The target is ATP synthase subunit delta from the cyanelle of Cyanophora paradoxa, possibly a single domain of it. The binder is a 67-residue minibinder.

Target sequence: MKQSAVVSKITQPYAEALLEMAQKYDIVETVNNDITLILNCLQNSTKLQQFLANPLVKKSSKKNFFEKTLAKEIHPYTFKFLLLVIDRGRISCLEIIAQKYQSLILKLTKTELAEVVTAVPLSSEQEAALNNIIKELTNANEVKLVFKIDQNLIGGFIINIGSKVVDASLLGQLLRIGNYLGLETV

Starting binder sequence: MTPDEIEEVYSPDPRPGESDEAYRNRLYMLYQLRNKSEEEKLHVVRVNERVQDVLREFGVIPPKGQQ

Predicted structure:
């Protein structure tokens, strides 16, 4: 198992508590931005991960670390949450807690993520049109697109929604999008 | 981080055996990093540099010039 059921059961309540706090104070996106910054720091530094996971490092030292690095960079309530996680002895799971918070946000907002691969860059107008069509086709409230250029792609485009290939009925609509965006002439 | 390093860490391509949740998290991180302004990107870089500096102060990583 890549993530144990025990870790998932421990971390889920912390992510839910963070979301509940963020909803109460109407700072859900602010906290999400803070979580994204924290995840970036963790994913860029193995030594940071090891420092936080080390049981020989005192809680006061871990708190002082966050005071010196993040206290002025994130919302005070996000910062208080970090201190709580340290006090409860769960800071070694911070990356998983943060990832679960992001997953809760995407689920709550009915946000769909998609990769769009094209041969040439799309204009802002084309990107907006594609966003609206995918939003309608997936029945999502929001669609967030990540664009990738593949110059070897001739006369078409590829859309990966989440990790899933678009079904056949959606493929017909996407071919109409390609014609509308003029990708056949490029 | 360079654009190429971001693409390597947060590649938008699905990976064999990757769970839907893991893929969505990775794609979401790439989306957010790409949609930051240049000032916001510089802020992220500065925070990461501050993290490294404080790890040095705590003795977790060696002083500069001793790699």
């Amino acid at each position: 198992m890549k993530q144990s059921a025990v870790v998932s059961k421990i971390t889920q309540p912390y992510a839910e508590a963070l979301l509940e706090m963020a909803q109460k104070y109407d700072i859900v996106e602010t906290v999400n931005n803070d979580i994204t910054l924290i995840l970036n720091c963790l994913q860029n530094s193995t030594k940071l991960q090891q420092f936080l996971a080390n049981p020989l490092v005192k809680k006061s030292s871990k708190k002082n670390f966050f005071e010196k690095t993040l206290a002025k960079e994130i919302h005070p309530y996000t910062f208080k949450f970090l201190l709580l996680v340290i006090d409860r002895g769960r800071i070694s799971c911070l990356e998983i807690i943060a990832q679960k918070y992001q997953s809760l946000i995407l689920k709550l907002t009915k946000t769909e993520l998609a990769e769009v691969v094209t041969a040439v860059p799309l204009s802002s107008e084309q990107e907006a049109a594609l966003n609206n069509i995918i939003k309608e086709l997936t029945n999502a409230n929001e669609v967030k697109l990540v664009f990738k250029i593949d110059q070897n792609l001739i006369g078409g485009f590829i859309i990966n929604i989440g990790s899933k290939v678009v079904d056949a009925s959606l493929l017909g609509q996407l071919l109409r999008i390609g014609n509308y965006l003029g990708l056949e002439t490029v | 981080m360079t654009p190429d390093e971001i693409e390597e860490v947060y590649s938008p391509d699905p990976r064999p055996g990757e769970s839907d949740e893991a893929y969505r998290n990775r794609l979401y991180m790439l989306y957010q990093l790409r949609n930051k302004s240049e000032e916001e990107k510089l802020h992220v870089v500065r925070v990461n540099e501050r993290v490294q500096d404080v790890l040095r102060e705590f003795g977790v990583i060696p002083p500069k010039g001793q790699q």

Nothing here is measured: the structures are computed, and the effect of each sequence change is inferred from how favorably a structure prediction model rates the interface.

The first mutant combines Y28F and V51W. The model says this pair greatly weakens the interface with the target, so the template is unchanged. In the template, Y28 on binder helix 2 hydrogen-bonds to target N32 and packs against target Q102, L106, L113 and K144, while V51 on helix 3 rests on target C41, F65 and T69. The mutant is not placed on the target with any confidence, so its contacts cannot be read. Tryptophan is far larger than valine and may not fit at 51, but Y28F also removes a hydroxyl, and the two effects are not separated.

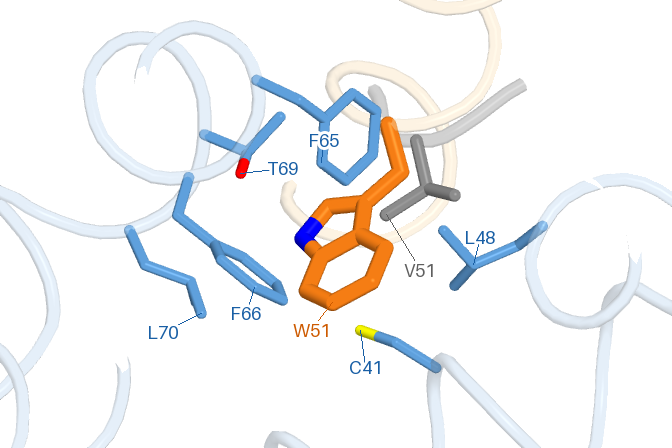
Close-up of V51W with target residues C41, L48, F65, F66, T69 and L70; the old side chain is gray, the new one orange and the target blue. In every panel, a dashed line is a polar contact in that particular model; the text counts only contacts that most of the models share.

The next mutant carries R34K and L55F. Against the template, R34K with L55F likely loses on binding, and neither edit is kept. R34, on helix 2, makes only marginal contact with target V146, and K34 makes none that lasts. L55, on helix 3, packs on target K47, L48, F51 and F65, and F55 still reaches all four. The losses are nearby: Q52 gives up its hydrogen bond to target S45, F58 its packing on N64, and V60 its packing on F51. The bulkier phenylalanine may disturb these neighbors, though R34K is not ruled out as a contributor.

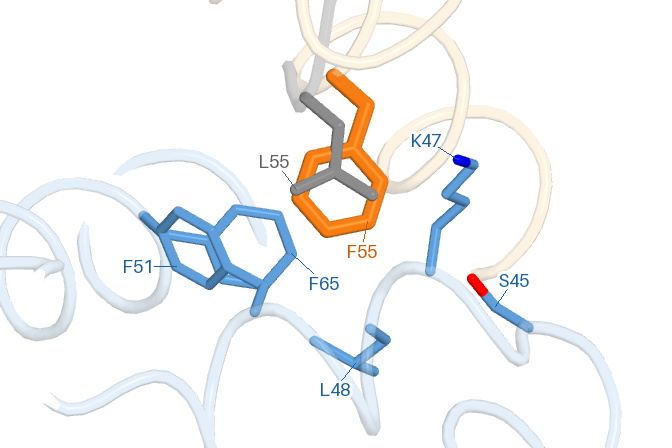
Close-up of L55F with target residues S45, K47, L48, F51 and F65.

Y31W and L33D come next, both on helix 2. All told, the Y31W and L33D variant is predicted to bind the target more strongly, and both edits enter the template. Y31 packs on target K144, L145 and V146, and W31 covers the same three. L33 only grazes target N40, and D33 has no steady partner. Elsewhere, P12 gains packing on target V146 and K148, and the backbone of D13 gains a hydrogen bond to E115, while V44 loses L37. The contacts do not show which edit brings the gain.

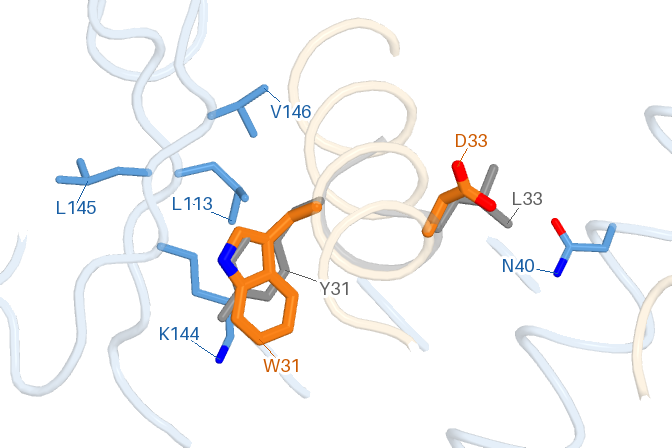
Close-up of Y31W and L33D with target residues N40, L113, K144, L145 and V146.

The new template then receives P12I and Y28N. P12I with Y28N is likely a setback, and the template stays as it is. P12, in a loop, packs on target E115, V146 and K148; I12 loses V146. At 28 the tyrosine's hydrogen bond to target N32 disappears, along with its packing on Q102 and L106. N28 keeps L113 and forms a hydrogen bond to K144. The backbone of D13 also loses its bond to E115. A likely reason is that asparagine is too small to replace the tyrosine ring, although P12I may share the blame.

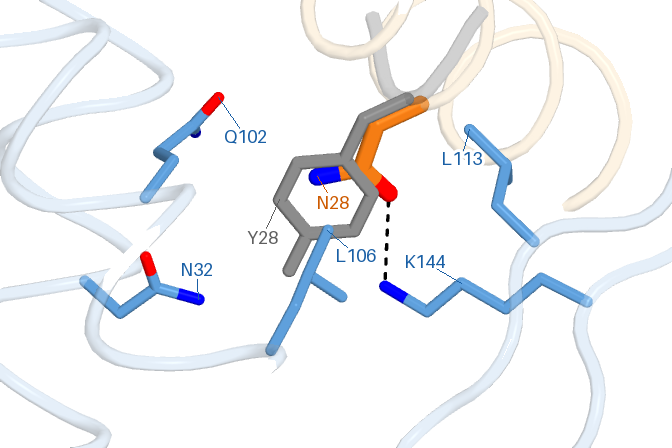
Close-up of Y28N with target residues N32, Q102, L106, L113 and K144.

Two helix 3 edits follow, H43K and V54Y. The H43K and V54Y variant has been scored against the template, and its predicted binding was judged about equivalent; the edits are not carried forward. H43 hydrogen-bonds to target E73, whereas K43 packs on E73 and L37. V54 packs on target F65, K68 and T69. Y54 gives up T69 but adds F51 and N64, with hydrogen bonds to N64 and to the backbone of S61. Meanwhile Q32 loses its hydrogen bond to T36, and N48 and V51 both lose C41. Gains and losses may simply offset.

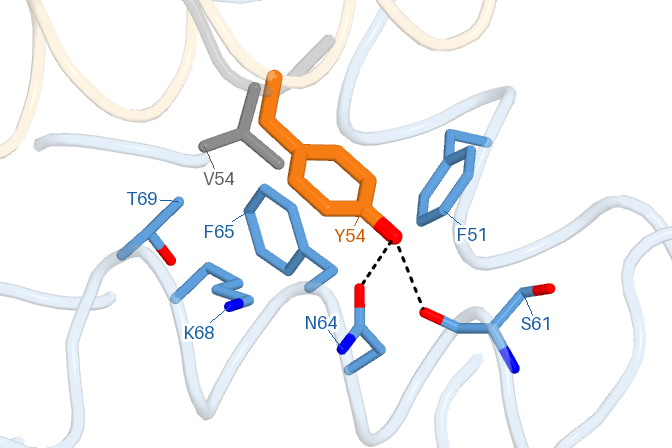
Close-up of V54Y with target residues F51, S61, N64, F65, K68 and T69.

Another mutant pairs M29L with L55I. The model says M29L with L55I greatly weakens the interface with the target, and the template holds. M29, on helix 2, packs on target T36, L39 and N40; L29 keeps only L39. I55 retains K47, F51 and F65 but drops L48. P12 also loses V146 and K148, and the backbone of D13 loses E115. Both replacements are hydrophobic, so the inferred problem is shape rather than polarity: each new side chain covers less of the target. Which one costs more is unknown.

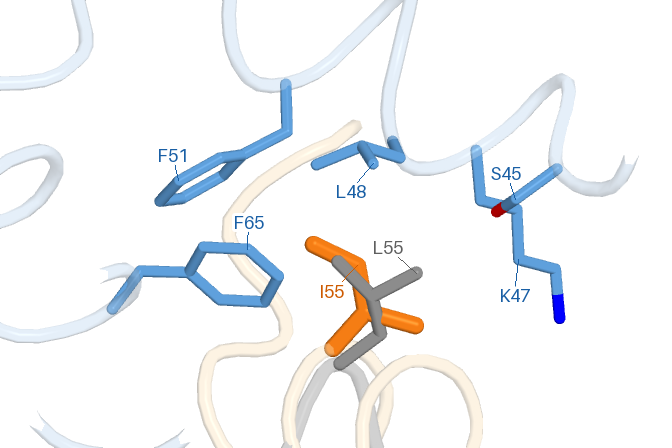
Close-up of L55I with target residues S45, K47, L48, F51 and F65.

W31Y and Q32E, neighbors on helix 2, are tried together. Against the template, W31Y with Q32E likely ties on binding, so the template is not replaced. Y31 packs on target K144, L145 and V146 just as W31 does. Q32 both hydrogen-bonds to and packs on target T36, and E32 keeps only the packing. The binder shifts in its predicted pose, and P12 loses E115, V146 and K148 while L27 gains E115. Either aromatic ring seems able to cover the patch at 31.

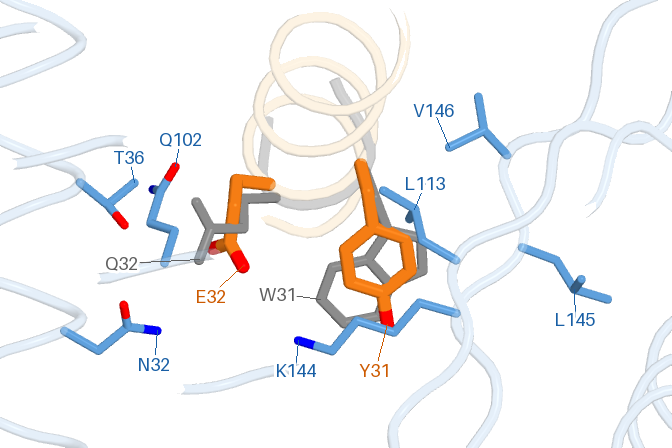
Close-up of W31Y and Q32E with target residues N32, T36, Q102, L113, K144, L145 and V146.

Y23K and M29I also sit on helix 2. All told, the Y23K and M29I variant is predicted to bind the target more weakly, and the template remains. Y23 packs on target G162 and S163; K23 has only faint contact with N160, I161 and G162. M29's packing on T36, L39 and N40 gives way to light touches by I29 on T36, L39, Q43 and Q102. P12 again loses its three partners. Isoleucine is shorter than methionine, which may explain the weaker hold at 29, but the loss at 23 is tangled up with it.

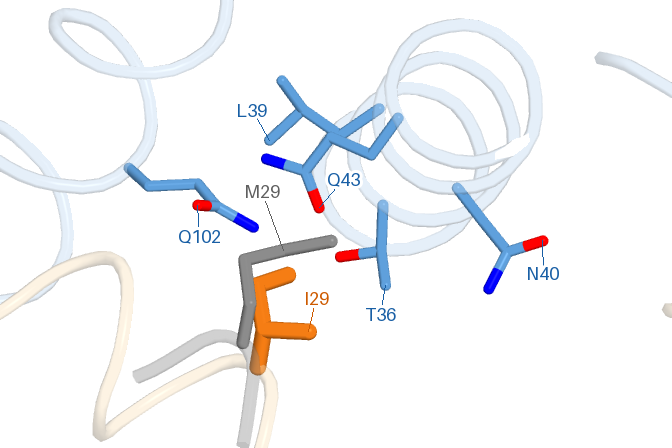
Close-up of M29I with target residues T36, L39, N40, Q43 and Q102.

On helix 3, V47N is combined with L55F. V47N with L55F is likely a severe setback, and the template is untouched. V47 packs on target L37 and E73, and L55 on K47, L48, F51 and F65. The model finds no placement it trusts for this mutant, so there are no new contacts to compare. Asparagine puts a polar group where valine offered a greasy one, a plausible cost beside L37. L55F has already accompanied one weaker prediction, so the fault cannot be pinned on either edit.

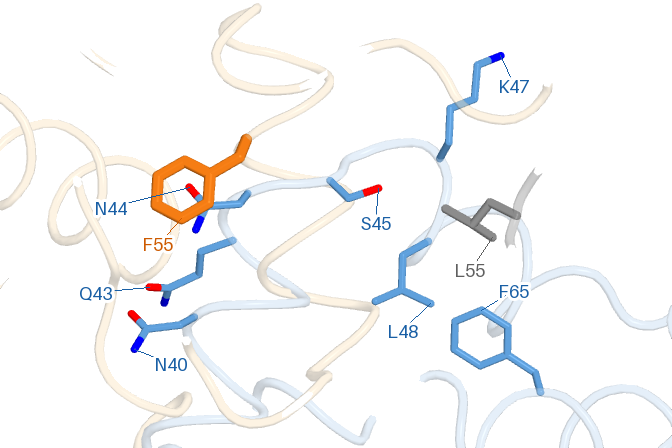
Close-up of L55F, the variant laid onto the earlier design's pose, with target residues N40, Q43, N44, S45, K47, L48 and F65.

The following mutant has V51L and F58T, again on helix 3. The V51L and F58T variant has been scored against the template, and its predicted binding was judged far worse; neither edit is kept. L51 retains V51's packing on target C41, F65 and T69 and adds L48. F58 packs on target F51, N64 and F65, and T58 holds none of them. P12 also leaves E115, V146 and K148. The small threonine probably cannot stand in for an aromatic ring, though the pairing leaves V51L's own effect open.

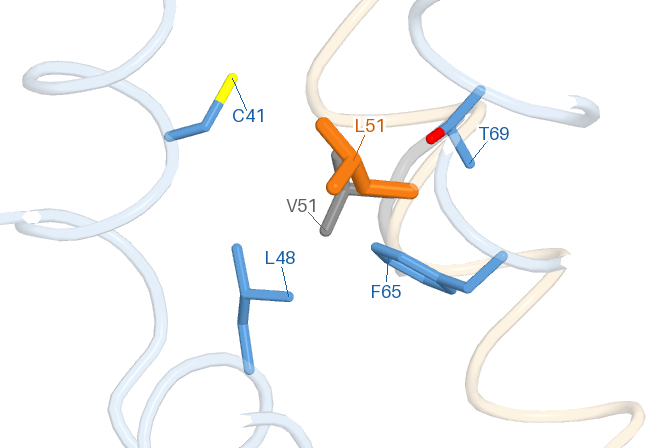
Close-up of V51L with target residues C41, L48, F65 and T69.

W31I on helix 2 is now joined by V44I on helix 3. The model says W31I with V44I greatly weakens the interface with the target, and the template carries on. I31 keeps W31's packing on target K144, L145 and V146 and even adds L113, while I44 packs on N40 just as V44 does. The visible losses are P12's packing on K148 and the hydrogen bond from D13's backbone to E115. These contacts do not account for so large a drop. The missing aromatic ring at 31 is one possible reason, and V44I is not excluded.

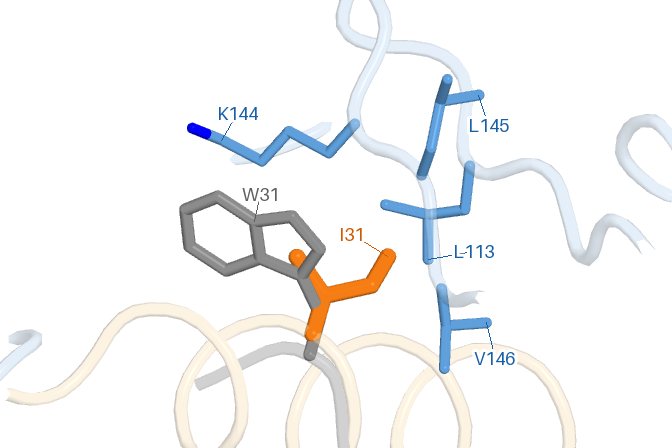
Close-up of W31I with target residues L113, K144, L145 and V146.

Y23D, on helix 2, is paired with V60N in the loop after helix 3. Against the template, Y23D with V60N likely loses on binding, so the template stands. Y23 packs on target G162 and S163, and V60 on K47 and F51; D23 and N60 have no steady contact with the target. The pose shifts, P12 loses its three partners, and L27 and L30 pick up E115 and V146 respectively. Both replacements are polar and smaller, which likely leaves too little surface to pack. Their separate costs are not known.

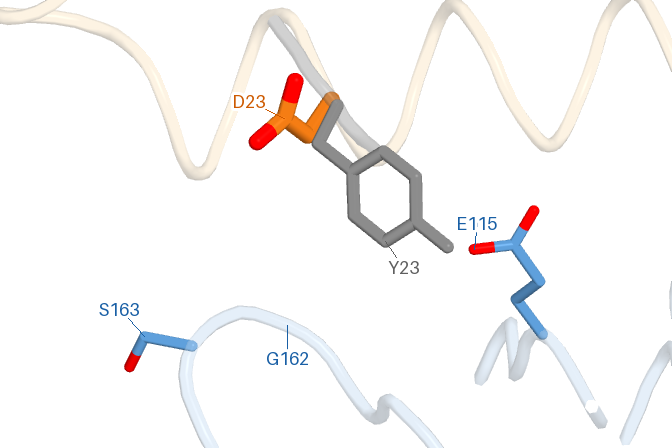
Close-up of Y23D with target residues E115, G162 and S163.

E21L and D33W, both on helix 2, are tested next. All told, the E21L and D33W variant is predicted to bind the target more strongly, and both edits join W31 in the template. E21 forms a salt bridge with target K100; L21 instead packs on Q99 and K100. D33 has no steady contact, and W33 only brushes N40. Near the binder's start, M1 gains N44, V9 gains Q43, and Y10 gains a hydrogen bond to N40. P12 loses E115 and V146, and D13's backbone loses E115. Added hydrophobic surface may help, but the two edits are not separated.

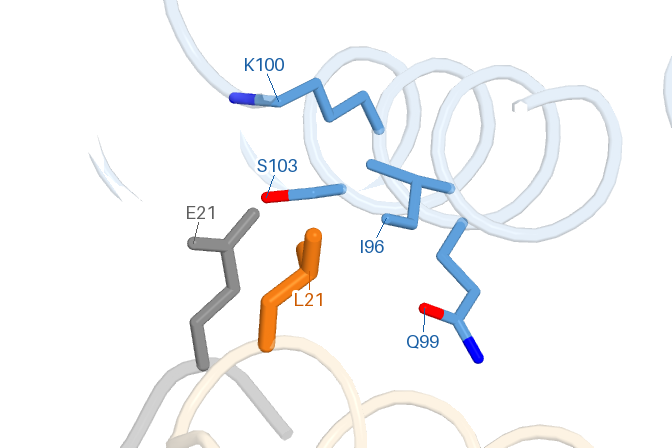
Close-up of E21L with target residues I96, Q99, K100 and S103.

This template is then given M29F and L55F. M29F with L55F is likely a setback, and neither is carried forward. F29 holds target T36 and N40 but loses L39, which M29 covers. F55 keeps K47, L48, F51 and F65, all the partners of L55. Around them, V9 loses Q43, N48 trades its packing on C41 for a hydrogen bond to N40, and Q52 loses its hydrogen bond to S45. The rigid phenylalanine ring may suit position 29 less well than flexible methionine, but L55F could equally contribute.

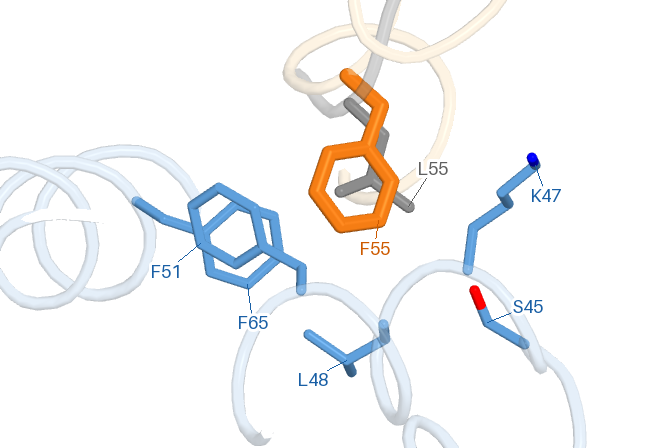
Close-up of L55F with target residues S45, K47, L48, F51 and F65.

Q32T on helix 2 and R50N on helix 3 make up another mutant. The Q32T and R50N variant has been scored against the template, and its predicted binding was judged about equivalent; the template is retained. Q32's hydrogen bond to target T36 is gone, and T32 scarcely reaches that residue. R50 hydrogen-bonds to the backbone of target K68 and packs on T69; N50 keeps the bond but not the packing. V51 loses F65, while Y10 and N48 gain hydrogen bonds to Q43 and N40. These new bonds may make up for what is lost.

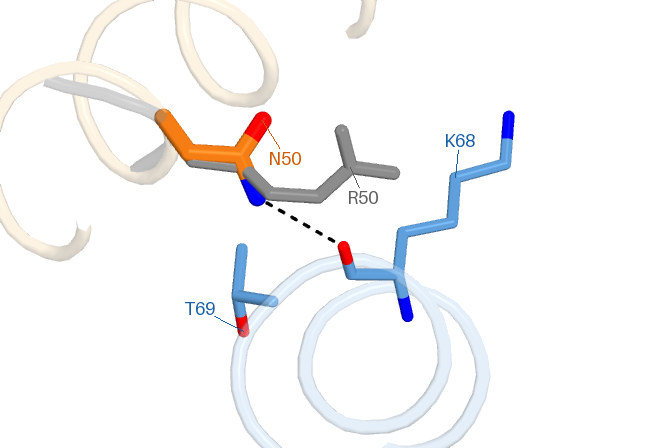
Close-up of R50N with target residues K68 and T69.

Q52M and E57Q alter two polar positions on helix 3. The model says Q52M with E57Q leaves the interface with the target about intact, and the template is kept. Q52 hydrogen-bonds to target S45, which M52 hardly meets. E57 forms a salt bridge with target K68, and neutral Q57 has only slight contact there. R50 also loses its bond to K68's backbone, while N48 gains a hydrogen bond to N40. The prediction suggests that neither original polar contact is essential, unless one edit hides the cost of the other.

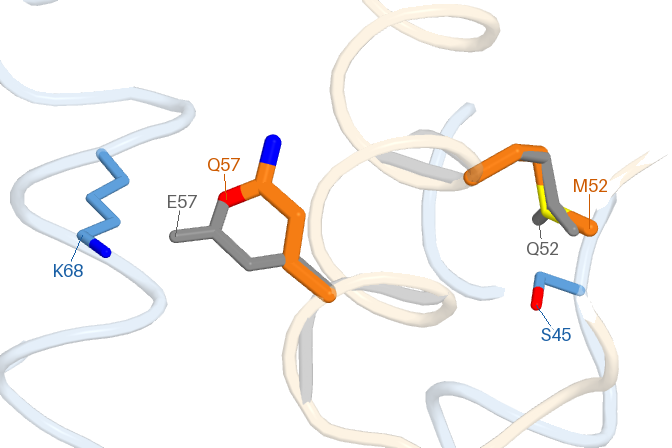
Close-up of Q52M and E57Q with target residues S45 and K68.

Q32T returns, this time with I61Q in the loop after helix 3. Against the template, Q32T with I61Q likely ties on binding, and the template does not change. Q32 again loses its hydrogen bond to target T36, leaving T32 in faint contact. I61 packs on target K47, and Q61 finds no steady partner. N25 gains a hydrogen bond to Q43, and F58 gains packing on S61. The contacts given up at 32 and 61 probably contribute little.

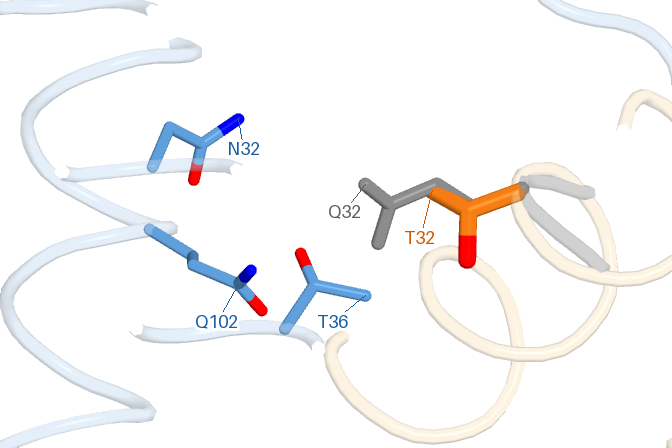
Close-up of Q32T with target residues N32, T36 and Q102.

N48S and F58H are both on helix 3. All told, the N48S and F58H variant is predicted to bind the target about as strongly as the template, which is not replaced. N48 packs on target C41, while S48 makes only light contact with N44. F58 packs on F51, N64 and F65; H58 keeps F51 and adds S61. R50 gains a salt bridge with E73, and its hydrogen bond moves from the backbone of K68 to that of T69. Histidine is still aromatic, which may be why it is tolerated at 58.

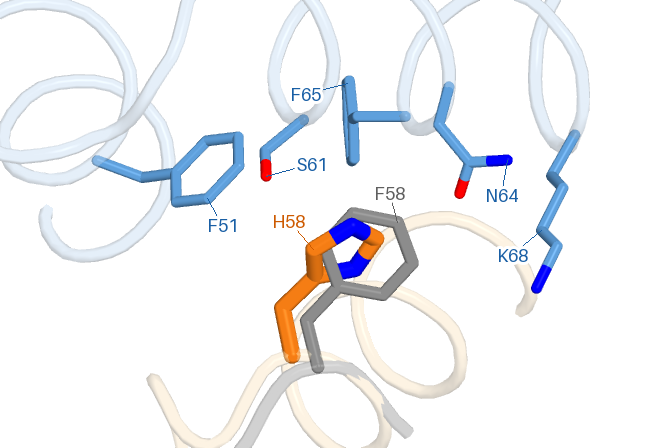
Close-up of F58H with target residues F51, S61, N64, F65 and K68.

The best design overall is therefore the template carrying E21L, Y31W and L33W. It is predicted to bind far better than the starting design, with a confidently modelled interface.

Final binder sequence: MTPDEIEEVYSPDPRPGESDLAYRNRLYMLWQWRNKSEEEKLHVVRVNERVQDVLREFGVIPPKGQQ

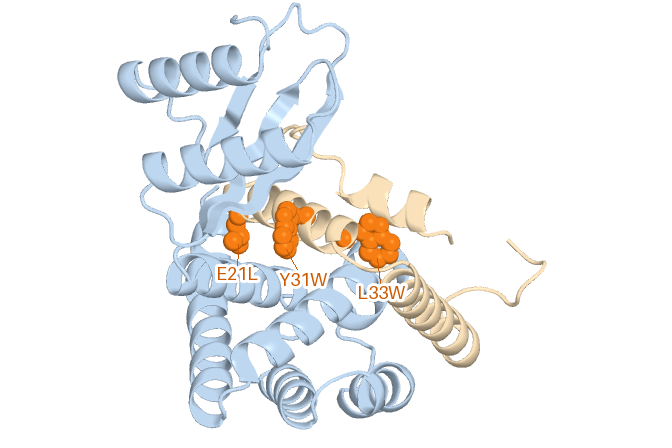
The whole final complex, target pale blue and binder pale orange, with the side chains that differ from the start as orange spheres.

For this target, the predictions favor a largely hydrophobic binder face with well-fitted side chains. On helix 3, V47, V51, L55 and F58 cover a target surface that includes L37, C41, L48, F51 and F65. The predictions favor keeping leucine at 55, since phenylalanine and isoleucine appear only in weaker mutants, and valine at 51, where tryptophan and leucine do too. Position 58 seems to need an aromatic ring. On helix 2, the predictions favor tyrosine at 28 and 23, methionine at 29, and tryptophan or tyrosine at 31 against K144, L145 and V146. Leucine at 21 and tryptophan at 33 arrive together in a stronger mutant, so their shares are unknown. Positions 32, 43, 48, 50, 52, 54, 57 and 61 appear more forgiving, at least for the changes tried. What to avoid is small or polar replacements at the packing positions, and extra bulk where the fit is already close. Nearly all of this evidence comes from paired edits, so each single-residue lesson remains provisional.